Interviewer: The target is a SiaC family regulatory phosphoprotein domain-containing protein from Cytophagales.

Target sequence: MMEELFVEETDTTPQVHFNPEEGSIEIKGISIPEDAEAFYNPILADLQAYIEDEPKAQTNVLFKLVYINTGTSAMVAKLIKIVEALEEKENCEINITWYYEEEDEDMKDLGDYFSSFTELVFDFIPMEEIE

Starting minibinder: SVVELTPEEEEALLRFALPQRERKLEQAEEFVKEGKFDEEIKRKIKRLIYEARKLPLSDPRVREIFAELDKLIDEFKLAVIAERKKEREEKKKQ

The predicted pose of the binder on its target:
């Protein structure tokens, strides 16, 4: 039985809200952990377990990142690789939404890069400010 | 149990990341001209980028360079974000 995961933001790590009953995971804020694996691996493990059990018909991944370091970039790549498995399951749909602040060309470019990293389709949503 | 990236996938991330770091250096150079960023930190960023450009992406030294670059560029990114928030707050007050 999967439980909801809520991780509060800090100065260097984002808020993470994984809701398996709704099929959603949201990652919001600044992500510059010194040890990205220590922060993200528990979250990735929970996501992997969700996918291997009975995932919802629709799974939504929401990236609301203000900026990220190289360690986080590797974790985002791993997360995308994990959720690609949903494409192989019958009656499972995966939506990835990349939010970015309109003035932040670098975050838009990063989202474009990750979308090219996979055949999954990204929705890109500009925002004035990610709070 | 957690998915690992292959060496080829890791090299691809570094290949994408290097031009992005070069763009950050250009932005940092402009901030230094405006007195908004520390020139010594910018010089360290520049030296690390140039060292990385001379190495094959498979070289373990490249990964060490990116770990060091991230620490320095994080200081710059936080300065940029703080500046943008100040500008947004001043506009809202007007």
């Amino acid at each position: 039985m999967m439980e909801e995961l809520f991780v509060e933001e800090t100065d260097t790590t984002p808020q993470v809200h994984f809701n398996p009953e709704e099929g959603s995971i949201e990652i919001k804020g600044i992500s510059i952990p010194e040890d990205a694996e220590a922060f993200y691996n528990p979250i990735l493990a929970d996501l992997q377990a969700y996918i291997e059990d009975e995932p919802k018909a629709q799974t939504n991944v929401l990236f609301k990142l203000v900026y990220i370091n190289t360690g986080t970039s590797a974790m985002v790549a791993k997360l995308i690789k994990i959720v690609e498995a949903l494409e192989e399951k019958e009656n499972c749909e995966i939506n990835i939404t990349w939010y970015y602040e309109e003035e932040d060309e670098d975050m838009k470019d990063l989202g474009d890069y990750f979308s090219s990293f996979t055949e999954l389709v990204f929705d890109f949503i500009p925002m004035e400010e990610i709070e | 149990s957690v998915v690992e990236l292959t060496p080829e996938e890791e090299e691809a991330l570094l290949r994408f990341a290097l031009p992005q770091r070069e763009r950050k250096l250009e932005q940092a150079e402009e901030f230094v001209k405006e007195g908004k960023f520390d020139e010594e930190i910018k010089r360290k960023i520049k030296r690390l980028i140039y060292e990385a450009r001379k190495l094959p992406l498979s070289d373990p030294r490249v990964r060490e360079i990116f770990a060091e670059l991230d620490k320095l560029i994080d200081e710059f990114k936080l300065a940029v974000i703080a500046e943008r928030k100040k500008e947004r707050e001043e506009k809202k007050k007007q």

Designer: Every structure here, and every gain, loss or tie, is a computational estimate rather than a measurement.

Interviewer: Would the binder mutations Glu9→Gln and Phe16→Ile together be expected to raise or lower binding?

Designer: Lower it, most likely. Both sit in the first helix. Position 9 loses its salt bridge to the target's Lys81, and position 16 trades the target's Leu110 and Tyr113 for Phe117. Either could be responsible. The starting design remains our template, the best so far.

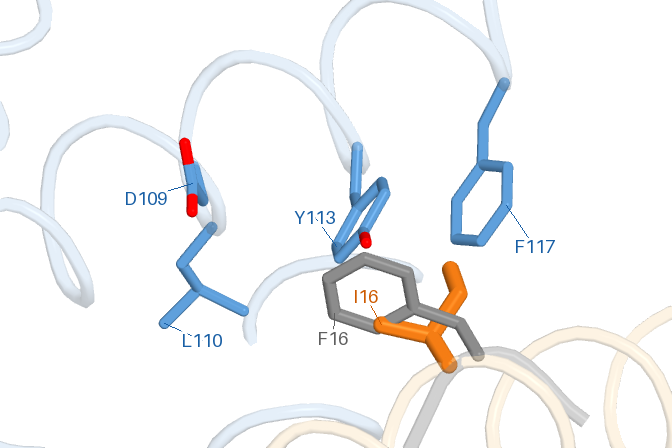
Phe16→Ile near the target's Leu110, Tyr113 and Phe117, with the old side chain gray, the new one orange and target residues blue. Dashes in these pictures mark polar contacts in a single prediction; the text counts only contacts that most of the models share.

Interviewer: Is Phe16→His alone predicted to be favourable or unfavourable?

Designer: Unfavourable. Histidine still lies against the target's Leu110 and Tyr113, but its smaller, more polar ring probably suits that hydrophobic surface less well.

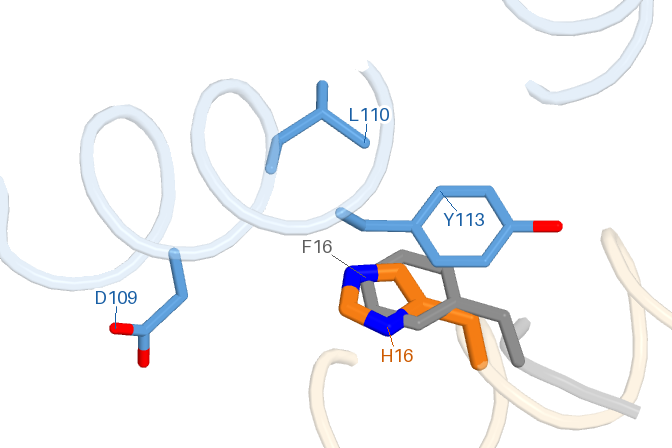
Phe16→His with the target's Asp109, Leu110 and Tyr113.

Interviewer: Should Arg21→Phe be considered a predicted gain-of-binding variant?

Designer: Yes, a large gain, and it becomes the template. In the first helix, arginine's hydrogen bond to the target's Thr70 gives way to a ring resting on that residue. In the third helix, the binder's Asp70 and Asp74 gain hydrogen bonds to the target's Gly71 backbone and Asn69, respectively. Phenylalanine may help seat the binder around this spot.

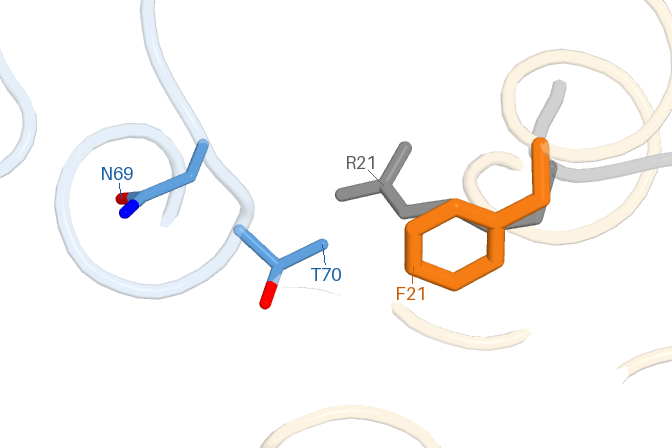
Arg21→Phe with the target's Asn69 and Thr70.

Interviewer: Do Gln20→Arg and Lys77→Met do anything to predicted binding?

Designer: Yes, they strengthen it, and both join the template. Gln20 only grazed the target, whereas arginine hydrogen-bonds to its Ile68 backbone and pairs with its acidic Asp106, although the binder's Arg23 loses its salt bridges. Met77, in the third helix, meets the target's Tyr67 as lysine did, without the charge. The pair shares the credit.

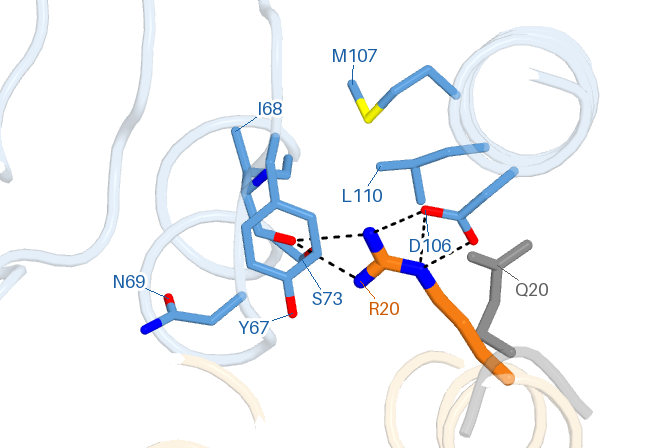
Gln20→Arg with the target's Tyr67, Ile68 and Asp106.

Interviewer: Rate Glu9→Leu as predicted: helps, hurts or neutral?

Designer: Neutral, so the template keeps glutamate. Leucine gives up the salt bridge to the target's Lys81 but still touches Lys81 and Phe117, suggesting that nonpolar contact can stand in for the charge pair.

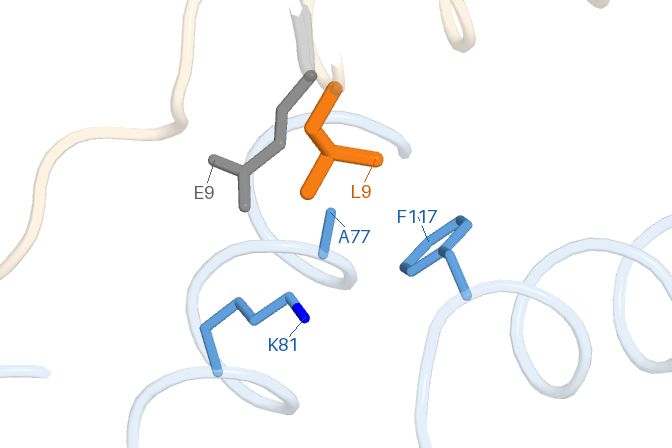
Glu9→Leu with the target's Ala77, Lys81 and Phe117.

Interviewer: Might the Ala12→Asn variant be expected to bind more poorly?

Designer: No, binding should be similar, and alanine stays. This first-helix position already has a backbone hydrogen bond with the target's Tyr113. Asparagine also bonds to that tyrosine, apparently adding little.

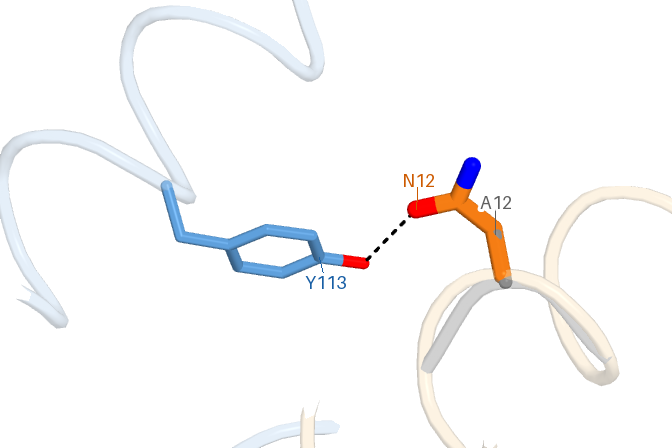
Ala12→Asn with the target's Tyr113.

Interviewer: Would Arg20→Thr with Arg88→Thr be expected to raise or lower binding?

Designer: Lower it sharply, most likely. Thr20 makes no lasting contact with the target. Thr88, late in the third helix, loses salt bridges to the target's Glu101 and Glu129. Short, neutral side chains seem poorly suited to reaching these acidic patches, though I can't divide the blame.

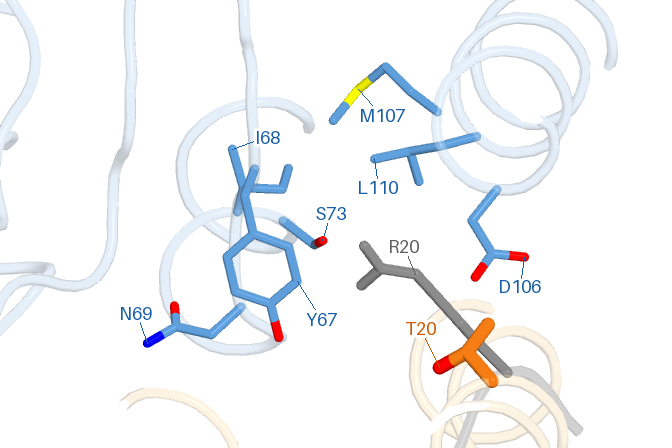
Arg20→Thr with the target's Tyr67, Ile68 and Asp106.

Interviewer: Is Arg20→Asn with Asp70→His favourable or unfavourable in the predictions?

Designer: Strongly unfavourable. Asn20 only brushes the target's Asp106. His70 keeps a hydrogen bond to the target's Thr70 but loses aspartate's bonds to the backbone of Thr70 and Gly71. A small carboxylate is a natural partner for backbone amides, so both changes may matter.

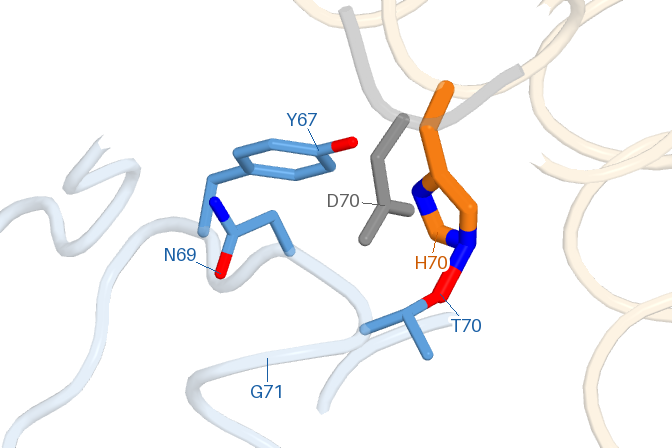
Asp70→His with the target's Asn69, Thr70 and Gly71.

Interviewer: Does Leu5→Met with Met77→Ile count as a predicted gain of binding?

Designer: No, as a loss. Position 5, in the opening loop, still touches the target's Ala74, Ala77 and Lys78, and position 77 still meets its Tyr67. The binder's Lys24 loses a salt bridge while Arg23 gains one, so the contacts offer no clear explanation.

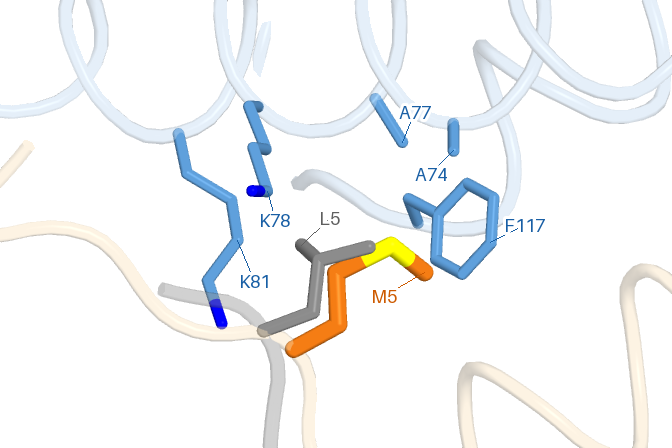
Leu5→Met with the target's Ala74, Ala77 and Lys78.

Interviewer: Does Asp74→Ile do anything to predicted binding at all?

Designer: Yes, it weakens it greatly. Isoleucine keeps contact with the target's Ile32 but cannot make aspartate's hydrogen bond to Asn69. The binder's Arg20 also loses its salt bridge. Despite the hydrophobic neighbour, this position seems to need a polar group.

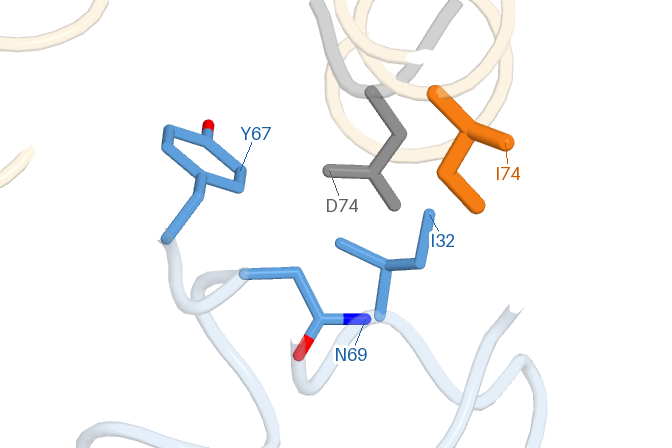
Asp74→Ile with the target's Ile32, Tyr67 and Asn69.

Interviewer: How do the predictions rate Phe16→Ala with Asp70→Glu: helpful, harmful or neutral?

Designer: Very harmful. Ala16 still touches the target's Tyr113 but no longer reaches Leu110. Glu70 retains the hydrogen bonds to the target's Thr70 and loses the one to Gly71's backbone. Lost hydrophobic cover and an overlong acid are both plausible causes.

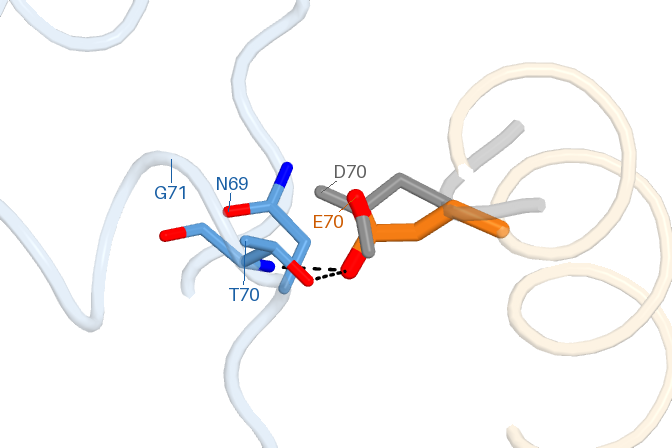
Asp70→Glu with the target's Asn69, Thr70 and Gly71.

Interviewer: Might Leu5→Ile with Ile81→Lys be expected to bind more poorly?

Designer: Yes, much poorer binding is expected. Of leucine's three target partners, Ile5 keeps only Ala77. In the third helix, isoleucine lay against the target's Ile30 and Val66. Lysine leaves Val66 and gains a salt bridge to the target's Glu9, plus hydrogen bonds to its Thr10 and Asp11 backbone. These apparently don't repay the lost packing.

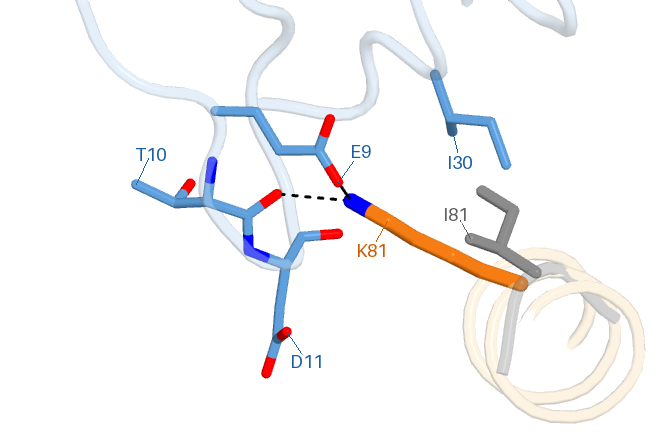
Ile81→Lys with the target's Glu9, Thr10, Asp11 and Ile30, the old binder laid onto the new pose.

Interviewer: Should Glu9→Ser with Ile81→Trp raise or lower predicted binding?

Designer: Lower it, most likely. Unlike leucine, Ser9 holds on to neither Lys81 nor Phe117 of the target. Trp81 spreads over the target's Ile30, Ile32 and Tyr67 but leaves Val66. The cost could come from the small serine, the bulky ring or both.

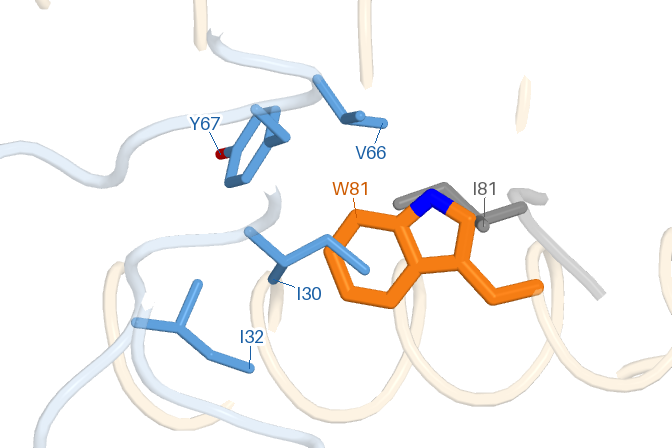
Ile81→Trp with the target's Ile30, Ile32, Val66 and Tyr67.

Interviewer: Is Arg20→Tyr with Met77→Lys expected to be favourable or unfavourable?

Designer: Very unfavourable. Tyrosine rests on the target's Asp106 without arginine's salt bridge or its bond to the Ile68 backbone. The restored Lys77 touches the target's Tyr67 and pairs with Asp106, but supplying the charge from there doesn't seem to compensate.

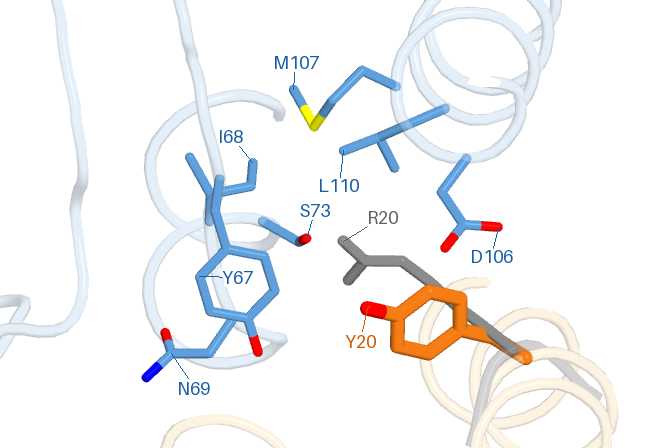
Arg20→Tyr with the target's Tyr67, Ile68 and Asp106.

Interviewer: Should Phe16→Leu be considered a predicted gain-of-binding variant?

Designer: No, it is predicted to lose binding. Leucine keeps the target's Leu110 and Tyr113 as partners, while the binder's Lys24 and Arg88 each drop a salt bridge. Taken with the histidine variant, this suggests the site prefers a side chain that is both large and nonpolar.

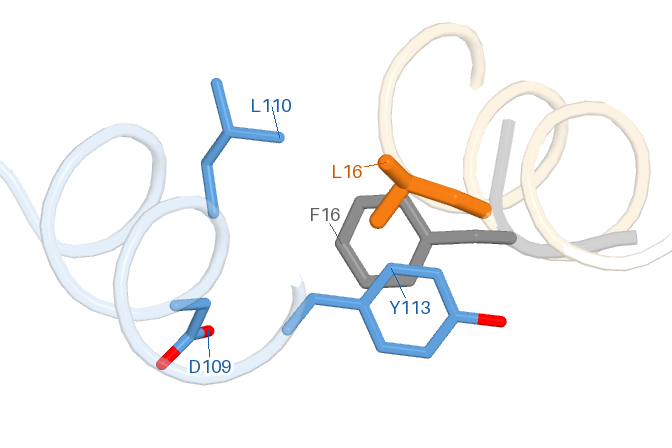
Phe16→Leu with the target's Asp109, Leu110 and Tyr113.

Interviewer: Do Leu5→Tyr and Asp74→Leu change predicted binding at all?

Designer: Yes, they weaken it severely, and the binder shifts on the target. Tyr5 keeps only the target's Ala74, perhaps being too bulky for leucine's place. Leu74 touches the target's Ile30 and Ile32 but loses the Asn69 hydrogen bond, as isoleucine did.

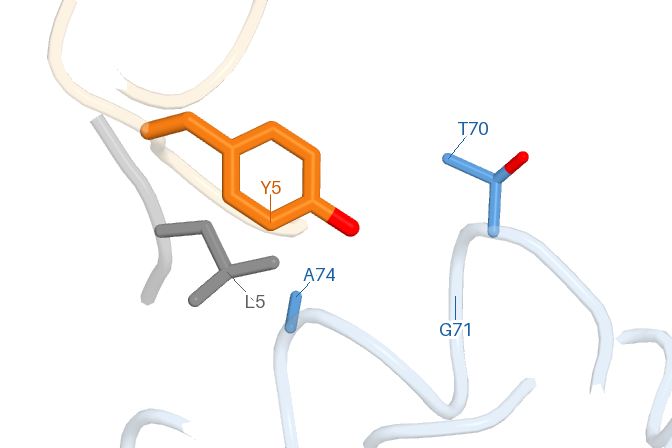
Leu5→Tyr with the target's Thr70, Gly71 and Ala74, the old binder laid onto the new pose.

Interviewer: Rate Leu13→Ile as predicted: helps, hurts or neutral?

Designer: Neutral, so leucine stays. This first-helix residue keeps the target's Ala74 but loses Ala77 and Tyr113, and the binder's Phe21 comes off the target's Thr70. The contacts don't explain why that costs so little.

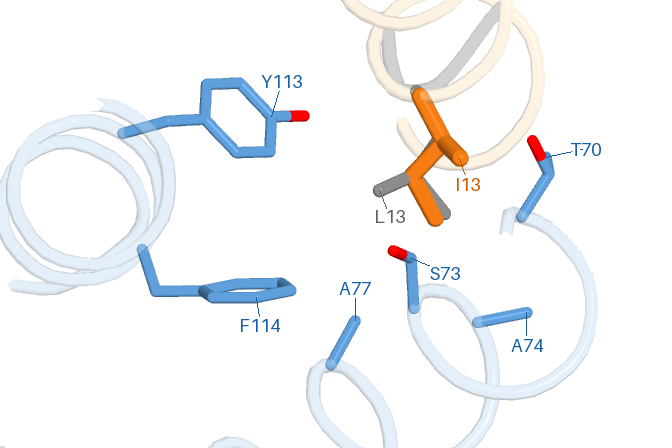
Leu13→Ile with the target's Ala74, Ala77 and Tyr113.

Interviewer: Might Arg20→Glu be expected to bind more poorly?

Designer: Yes, poorer binding is expected. Glutamate finds no stable partner, and its charge is ill suited to the target's Asp106. The binder's Arg23 picks up that salt bridge, which may soften the loss. As a lone mutation, this is the clearest evidence for arginine at position 20.

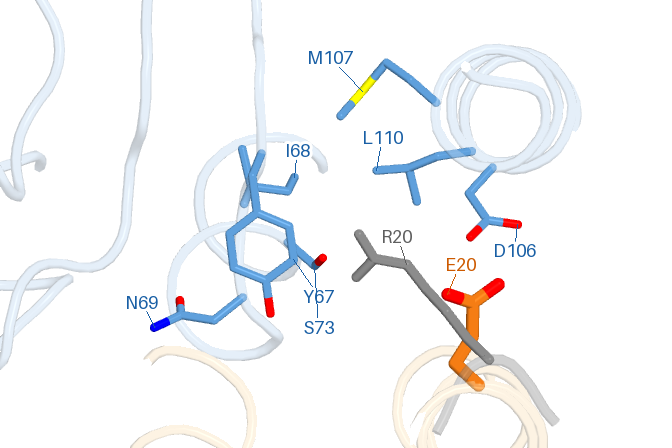
Arg20→Glu with the target's Tyr67, Ile68 and Asp106.

Interviewer: Which design comes out best overall?

Designer: The template carrying Arg21→Phe, Gln20→Arg and Lys77→Met. It is predicted to bind far better than the start, with a confidently modelled interface.

Its sequence is: SVVELTPEEEEALLRFALPRFERKLEQAEEFVKEGKFDEEIKRKIKRLIYEARKLPLSDPRVREIFAELDKLIDEFMLAVIAERKKEREEKKKQ

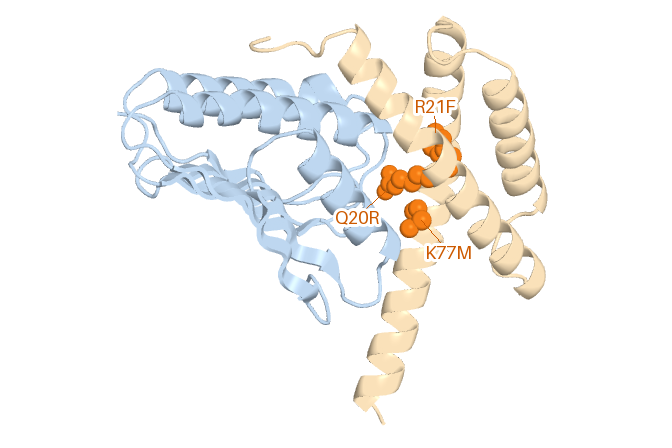
The whole final complex, with the target pale blue, the binder pale orange and side chains that differ from the start as orange spheres.

Interviewer: What does this target want from a binder?

Designer: The predictions favour a close fit around the target's stretch from Tyr67 to Gly71. On the binder, that means phenylalanine at 21 beside Thr70, aspartates at 70 and 74 for hydrogen bonds, and arginine at 20 linking the Ile68 backbone to Asp106. They also favour Phe16 over the target's Leu110 and Tyr113.

The binder's Leu5, Met77 and Ile81 provide nonpolar packing, and its Arg88 reaches the target's Glu101 and Glu129. These and Asp70 changed only in pairs of mutations, so their individual importance is less certain. Binder positions 9, 12 and 13 look more tolerant, accepting leucine, asparagine and isoleucine, respectively.

The predictions argue against a smaller or more polar side chain at 16, giving up arginine at 20, and replacing Asp74 with a hydrophobic residue.